Mutations in a nanobody designed against a tetratricopeptide repeat protein

The target is a tetratricopeptide repeat protein from Methanospirillum sp., possibly a single domain of it. Its site spans several helices and adjoining loops, and the binder is a 115-residue nanobody (VHH). All structures and outcomes here are computed predictions, untested by experiment.

Target: MLPAGIATASPGLEGPVVDAVSFYNQAVDAAENGSYEEALVLVDKSLQIKPDFYLAQITKAGLLSRKGDYDEAEVLLKKAEQNHKDNPYILAAMASLYIET

Starting design: EVQLVESGGGLVQTGDSLRLSCAASGSNLRLYPSAWFRQAPGKQRELVARVFPVFGTDYADFAKVRFTISRDTAKQTVYLQMSSLRPEDTAVYYCAVGEEDYDYWGQGTQVTVSS

Predicted starting complex, target first:
């Protein structure tokens, strides 16, 4: 399966752009370009496919924190920790969030 | 396959500086988190510093003033600049990269700080 990788809004032959990793990569690219609302949409699509994708969970928490939605970010990271007990990146993200609040 | 190779450790004296390097292959450091951890004898592995896309860069309290994490994504290398080293910084330092559902770790590089 060939991922298109480039968003052209074409519904036809975009192939396997629908997997969780592809949406995550697009979300990171959108966030780096300052398109944070688009990044939230994309990371949510990633999580719809793979709800326990820890990179997407942490990235969403980061996007929420940038909006000032710290309580929502905390809830998300705690859920991620339950699914990925002792994951060092989740633990580090939680610690960083508590410092900001 | 992601492979991580740390280098730059060694035996130094209190007050010295060291720069650790982590050469990453098979990963895209721009898209994936990277971090330095350390483990002293008899202690649990602990975060030193991390870079996480979108979330940002962060440091453990003991590292905030004395250590700096950086990356050269063109060279796929993660660095840890350590200054004002103390005996309690003695540990094996590990580079880590998160990819999808897996965390990849290097073999570690020993840093020993003598009095």
């Amino acid at each position: 399966m060939l991922p298109a990788g480039i968003a052209t809004a074409s519904p036809g032959l975009e192939g396997p752009v629908v997997d969780a990793v592809s949406f995550y990569n697009q979300a990171v690219d959108a966030a780096e370009n300052g398109s944070y609302e688009e990044a939230l949409v994309l990371v949510d699509k990633s999580l719809q496919i793979k709800p326990d994708f820890y990179l997407a969970q942490i990235t969403k928490a980061g996007l929420l924190s940038r909006k000032g939605d710290y309580d929502e970010a905390e809830v998300l990271l705690k859920k991620a920790e339950q699914n990925h007990k002792d994951n060092p990146y989740i633990l580090a993200a939680m610690a960083s969030l508590y410092i900001e609040t | 396959e992601v492979q991580l190779v740390e280098s730059g450790g060694g035996l130094v004296q209190t007050g010295d500086s060291l720069r650790l390097s982590c050469a990453a292959s098979g990963s895209n450091l721009r898209l994936y988190p990277s971090a330095w951890f350390r483990q002293a004898p008899g202690k649990q592995r602990e975060l030193v510093a991390r870079v996480f896309p979108v979330f940002g860069t962060d440091y453990a309290d003991f590292a905030k003033v004395r250590f700096t994490i950086s990356r050269d994504t063109a060279k796929q290398t993660v660095y840890l600049q350590m200054s004002s080293l103390r005996p309690e910084d003695t540990a094996v330092y590990y580079c880590a990269v998160g990819e999808e559902d897996y965390d990849y770790w290097g073999q570690g590089t020993q840093v020993t700080v003598s009095s």

Numbering is sequential along each chain and follows no antibody scheme. Mutations are always in the binder, and each trial is made from and compared with the best design so far, the incumbent.

Trial 1. S34Y in CDR1 with G98W in CDR3 is predicted to destabilize the complex. Originally S34 grazes target Y89, to which the G98 backbone forms a hydrogen bond. The variant cannot be placed reliably. Two large rings may crowd that tyrosine, though their effects are not separated.

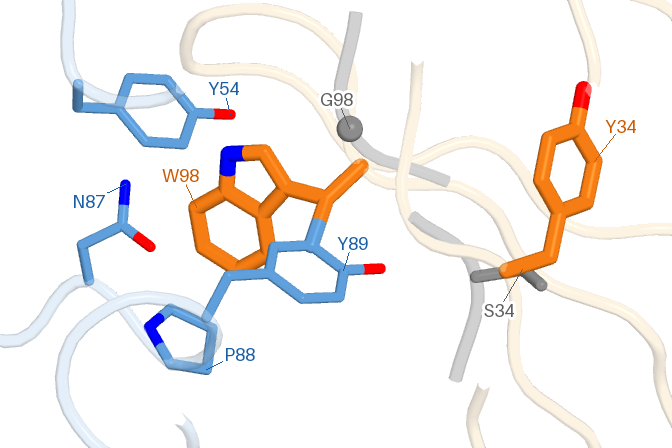
S34Y and G98W near target Y54, N87, P88 and Y89, with old side chains gray, new ones orange and target residues blue. The close-ups each come from a single predicted structure, whose polar contacts are dashed; the discussion ignores those that don't recur across predictions.

Trial 2. With P33K in CDR1 and R50L in CDR2, the design is inferior by the score. P33 rests on target L55 and Y89, while R50 only brushes target A92 and A93. No dependable pose emerges. A charged lysine plausibly suits proline's hydrophobic seat poorly, but R50L may also contribute.

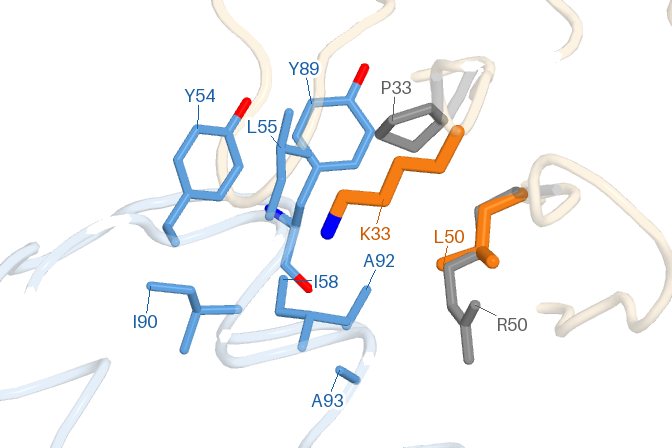
P33K and R50L laid onto the earlier design's pose, near target L55, Y89, A92 and A93.

Trial 3. R30G in CDR1 is predicted to diminish binding. The arginine forms salt bridges with target D29 and E32, and the variant's placement is uncertain. Glycine offers no charge to this acidic patch and may also loosen the loop.

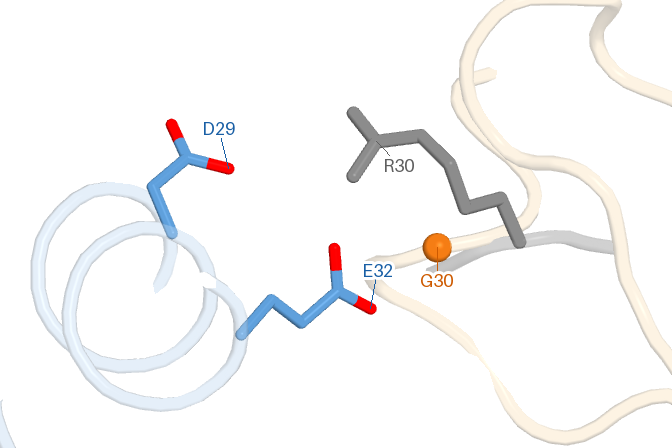
R30G beside target D29 and E32.

Trial 4. Under P33Y, the modelled interface deteriorates. Proline's fit against target L55 and Y89 gives way to an unresolved binding mode. Tyrosine can pack on such residues, so its bulk, or the loss of proline's backbone restraint, is the likelier problem.

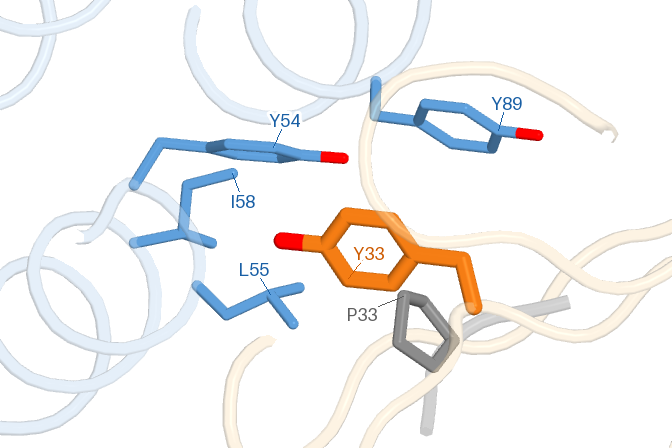
P33Y with target Y54, L55, I58 and Y89.

Trial 5. L31F in CDR1 with V54F in CDR2 is predicted to stabilize the complex. F31 keeps leucine's backbone hydrogen bond to target Y24 and packing on N25 and V28, and adds D29. F54 retains target A31 and L63, gives up T59 and a backbone bond to R66, and now lies against Y36, G62 and R66. The broader rings probably cover the helices better, although binder R30 loses its salt bridge to target E32. Both mutations are carried forward.

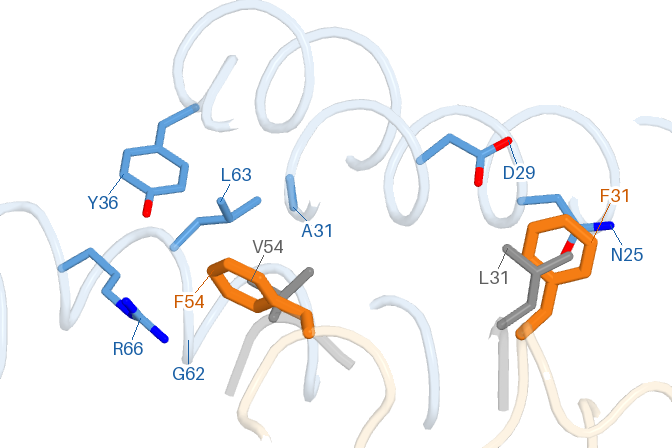
L31F and V54F among target N25, D29, A31, Y36, G62, L63 and R66.

Trial 6. F31K with Y102W in CDR3 is far inferior by the score. In the incumbent, F31 covers target N25, V28 and D29, and Y102 just reaches target Y54. The variant finds no credible pose, so nothing shows lysine pairing with the nearby aspartate, and either mutation could be responsible.

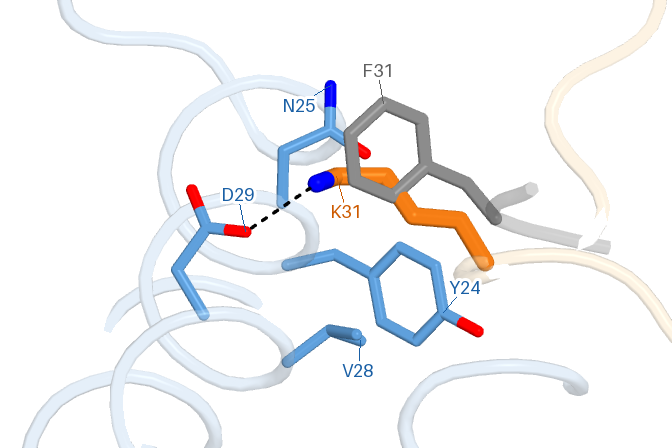
F31K beside target Y24, N25, V28 and D29.

Trial 7. F31I with V97I in CDR3 is predicted to diminish binding sharply. The original residues make backbone hydrogen bonds, F31 to target Y24 and V97 to target Y89. Altered side-chain shapes might disturb these bonds, but the variant's geometry is too uncertain to tell.

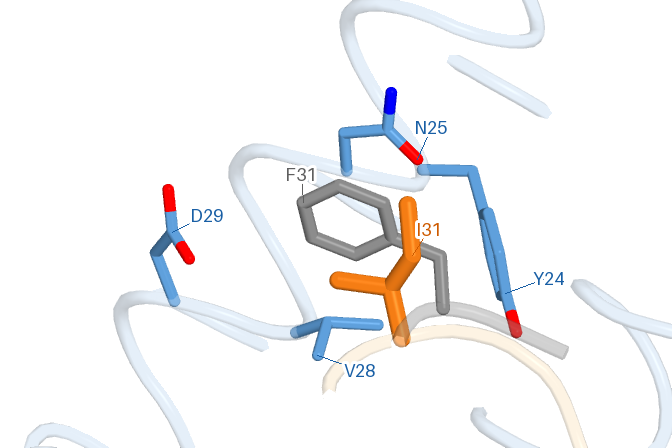
F31I beside target Y24, N25, V28 and D29.

Trial 8. With F55I in CDR2, the modelled interface improves. Phenylalanine packs on target G62, whereas isoleucine only skims I58, T59 and G62. Binder R50 gains packing on target Y89, and binder F52 on target L55, suggesting that the smaller residue lets its neighbors settle. I55 joins the incumbent.

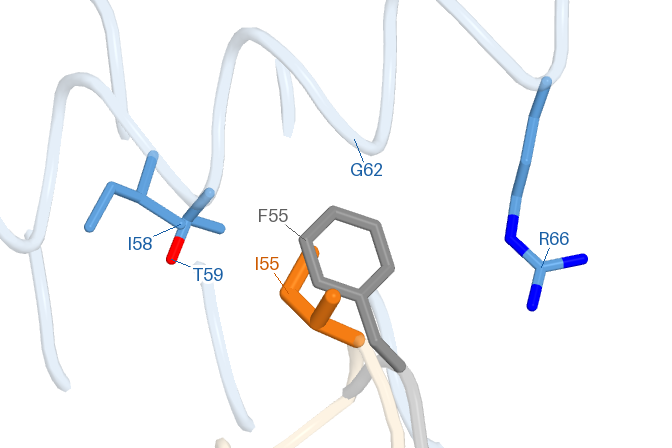
F55I near target I58, T59, G62 and R66.

Trial 9. E99N with D101E, both in CDR3, is predicted to boost binding. Position 99 loses its backbone hydrogen bond to target Y54, and position 101 its salt bridge to target K50, leaving only glancing contacts. The binder shifts, bringing its P33 onto target M94, its A35 onto target I90, and its R50 into a hydrogen bond with the target A93 backbone. The gain may lie in this repositioning, since the mutated residues' contacts do not explain it. Both mutations are kept.

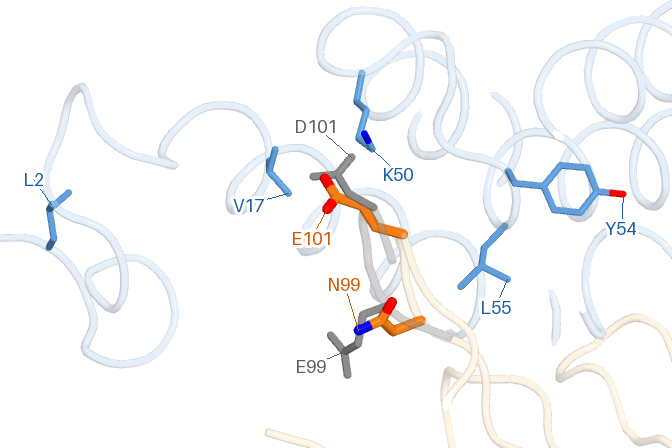
E99N and D101E near target K50, Y54 and L55.

Trial 10. F31L with I55F is predicted to destabilize the complex severely. These reversions remove F31 from target N25, V28 and D29, and I55 from its current seat on target L97 and Y98. No trustworthy pose results. Both residues were accommodated at the start, so their cost apparently depends on the intervening mutations.

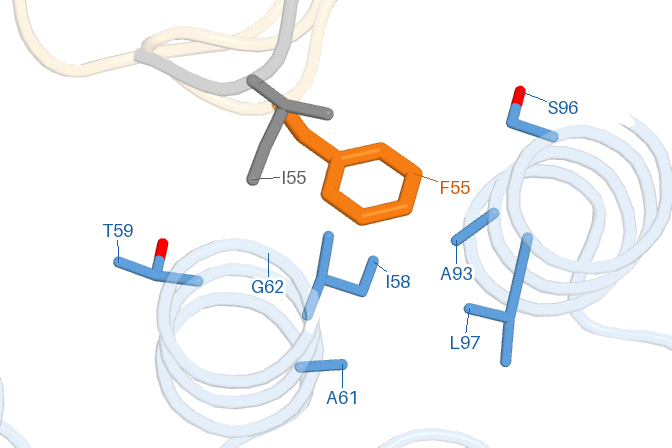
I55F near target I58, G62, A93 and L97.

Trial 11. Y32A in CDR1 with I55V leaves the score essentially unchanged. Alanine gives up tyrosine's packing on target L55, and position 55 moves from target L97 and Y98 to I58. As the binder shifts, its F37 meets target Y89, while the contacts gained in trial 9 disappear. The Y32 ring seems dispensable here, and the incumbent stands.

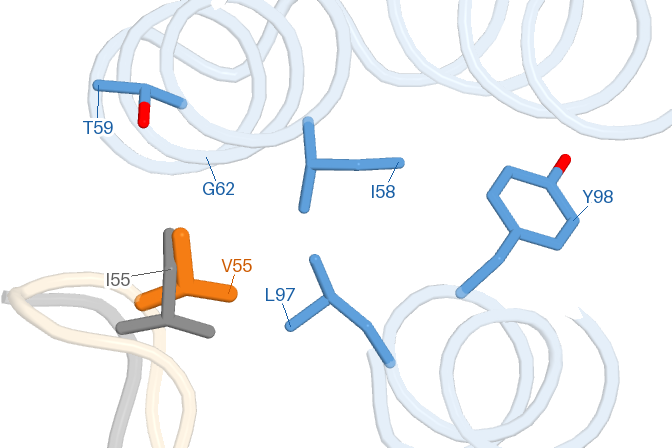
I55V near target I58, T59, L97 and Y98.

Trial 12. Given F54I and the CDR3 mutation D103F, the modelled interface deteriorates markedly. I54 touches target V28, A31 and T59, but loses phenylalanine's packing on Y36, G62, L63 and R66 and its backbone bond to E32. In the shifted pose, F103 lies on target N87, P88 and Y89, without aspartate's hydrogen bond to the I90 backbone. Either loss could matter.

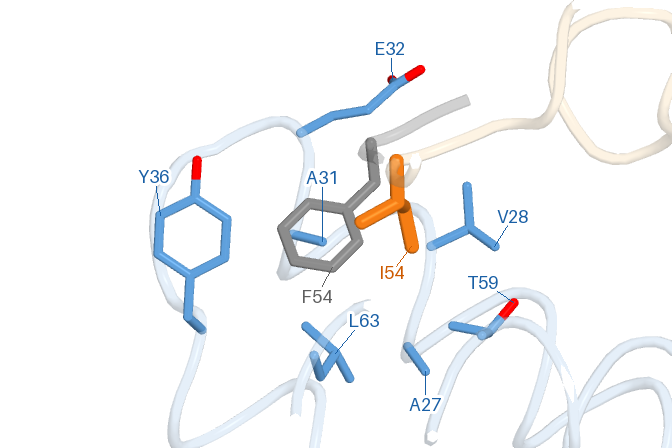
F54I among target V28, A31, E32, Y36, T59 and L63.

Trial 13. I55V with D103L is predicted to leave binding about the same. The pose shifts, V55 again settles on target I58, and L103 trades the bond to target I90 for packing on P88 and Y89. That bond therefore appears replaceable, which points tentatively to F54I as the main cost in trial 12. Neither mutation is retained.

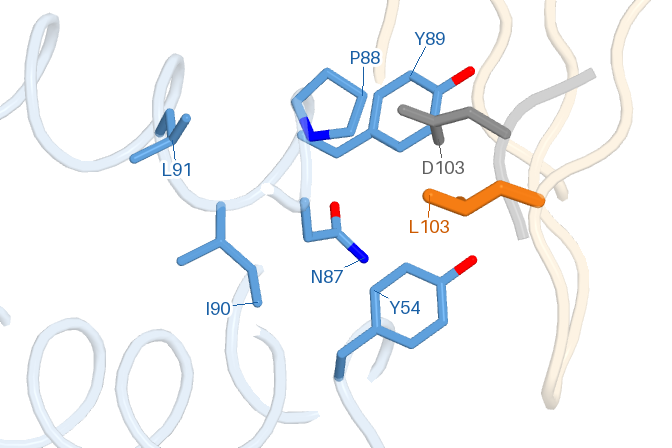
D103L near target N87, P88, Y89 and I90.

Trial 14. R30S with F31L is much inferior by the score. Serine cannot reproduce the R30 salt bridge to target D29, and leucine offers less surface than F31 to target N25, V28 and D29. The variant has no well-defined placement. The charge loss echoes trial 3, though it is not isolated here.

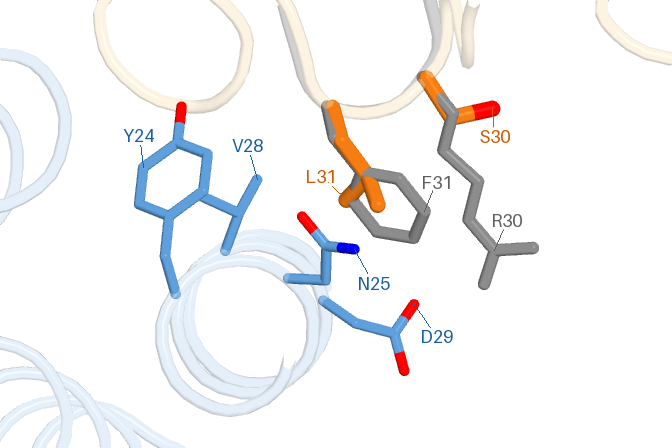
R30S and F31L beside target Y24, N25, V28 and D29.

Trial 15. P33V is predicted to destabilize the complex substantially. Valine keeps proline's contact with target L55 but loses M94. The binder moves, breaking the F31 backbone bond to target Y24 and lifting binder Y32 off target L55. Since even a small hydrophobic replacement fares poorly, proline probably helps shape CDR1.

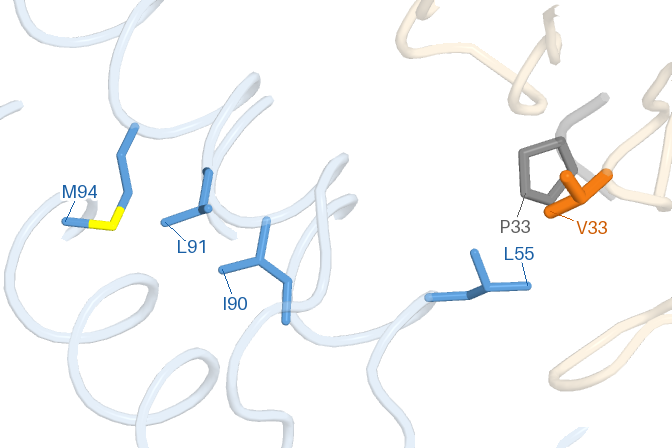
P33V with target L55, I90, L91 and M94.

Trial 16. G98V is predicted to boost binding. Glycine hardly reaches target I90, whereas valine packs on target L55 and Y89. The pose shifts, returning binder P33 to target Y89 and bringing binder Y32 against target Y24 and N25. Valine seems to fill a hydrophobic space for which the tryptophan of trial 1 may have been too large. V98 is carried forward.

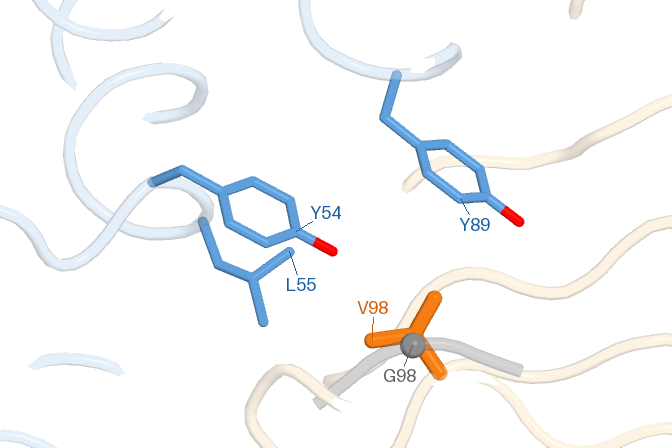
G98V near target Y54, L55 and Y89.

Trial 17. Y32N with G56Y in CDR2 is superior by the score. Asparagine abandons tyrosine's packing on target Y24 and L55 and its hydrogen bond to N25. Position 56, previously without lasting contact, now packs on target A92 and A93 and hydrogen-bonds to the Y89 backbone. Small alanines plausibly leave room for a ring, although neither mutation is tested alone. Both enter the incumbent.

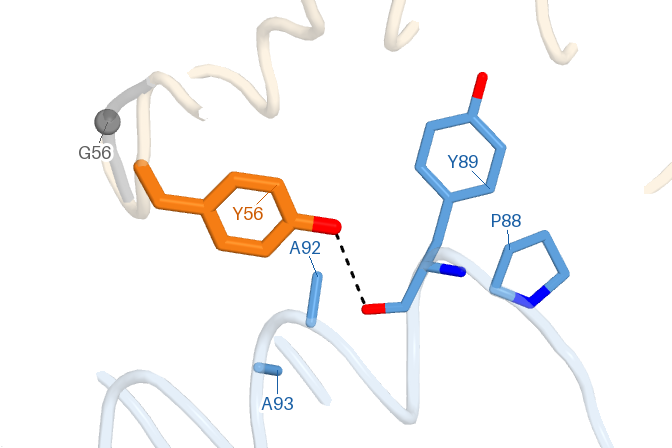
G56Y with target P88, Y89, A92 and A93.

Trial 18. With F31S, the modelled interface holds roughly level. Serine preserves the backbone bond to target Y24 and contact with N25 and V28, loses D29, and adds a hydrogen bond to N25. Binder E101 loses its hold on target K50, F53 and Y54. The new polar bond may offset these losses, so a ring at 31 appears optional in this setting. The incumbent keeps F31.

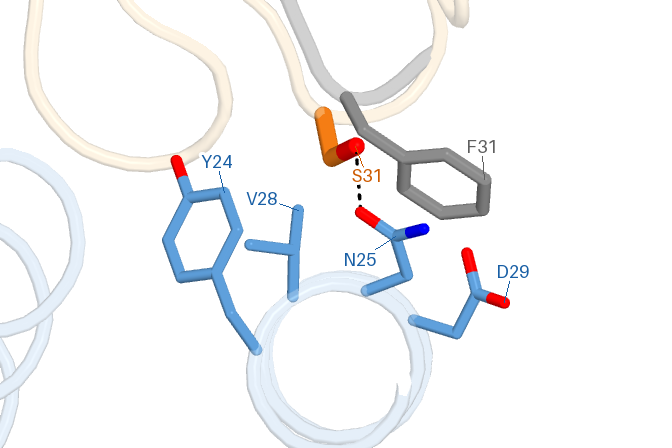
F31S beside target Y24, N25, V28 and D29.

The best design overall comes from trial 17 and carries L31F, Y32N, V54F, F55I, G56Y, G98V, E99N and D101E. It is far superior to the start by the score, and its interface is predicted with confidence.

Final design: EVQLVESGGGLVQTGDSLRLSCAASGSNLRFNPSAWFRQAPGKQRELVARVFPFIYTDYADFAKVRFTISRDTAKQTVYLQMSSLRPEDTAVYYCAVVNEEYDYWGQGTQVTVSS

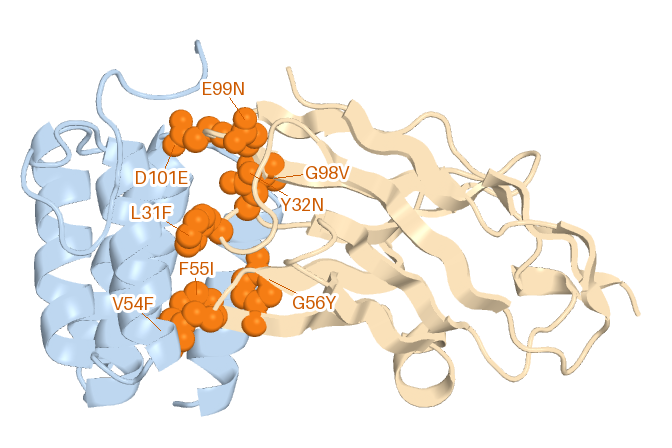
The whole final complex, with the target pale blue, the binder pale orange and side chains that differ from the start as orange spheres.

The predictions favor a binder that covers target L55 and Y89 with compact hydrophobic residues, proline at 33 and valine at 98, supported by F52. Around this center, they favor phenylalanine at 54 against target A31, Y36 and L63, a smaller aliphatic residue at 55 beside target I58, and tyrosine at 56 over target A92 and A93, though 54 and 56 are only tested in paired mutations. Position 31 supplies a backbone bond to target Y24, with phenylalanine or, in the final setting, serine. Binder R30 pairs with target D29, and binder E101 with target K50, although the latter pairing appears less critical.

The predictions weigh most clearly against replacing P33 or removing the R30 side chain. Less certainly, they disfavor large rings at 34 and 98 together, lysine or isoleucine at 31, isoleucine at 54 and a return to phenylalanine at 55.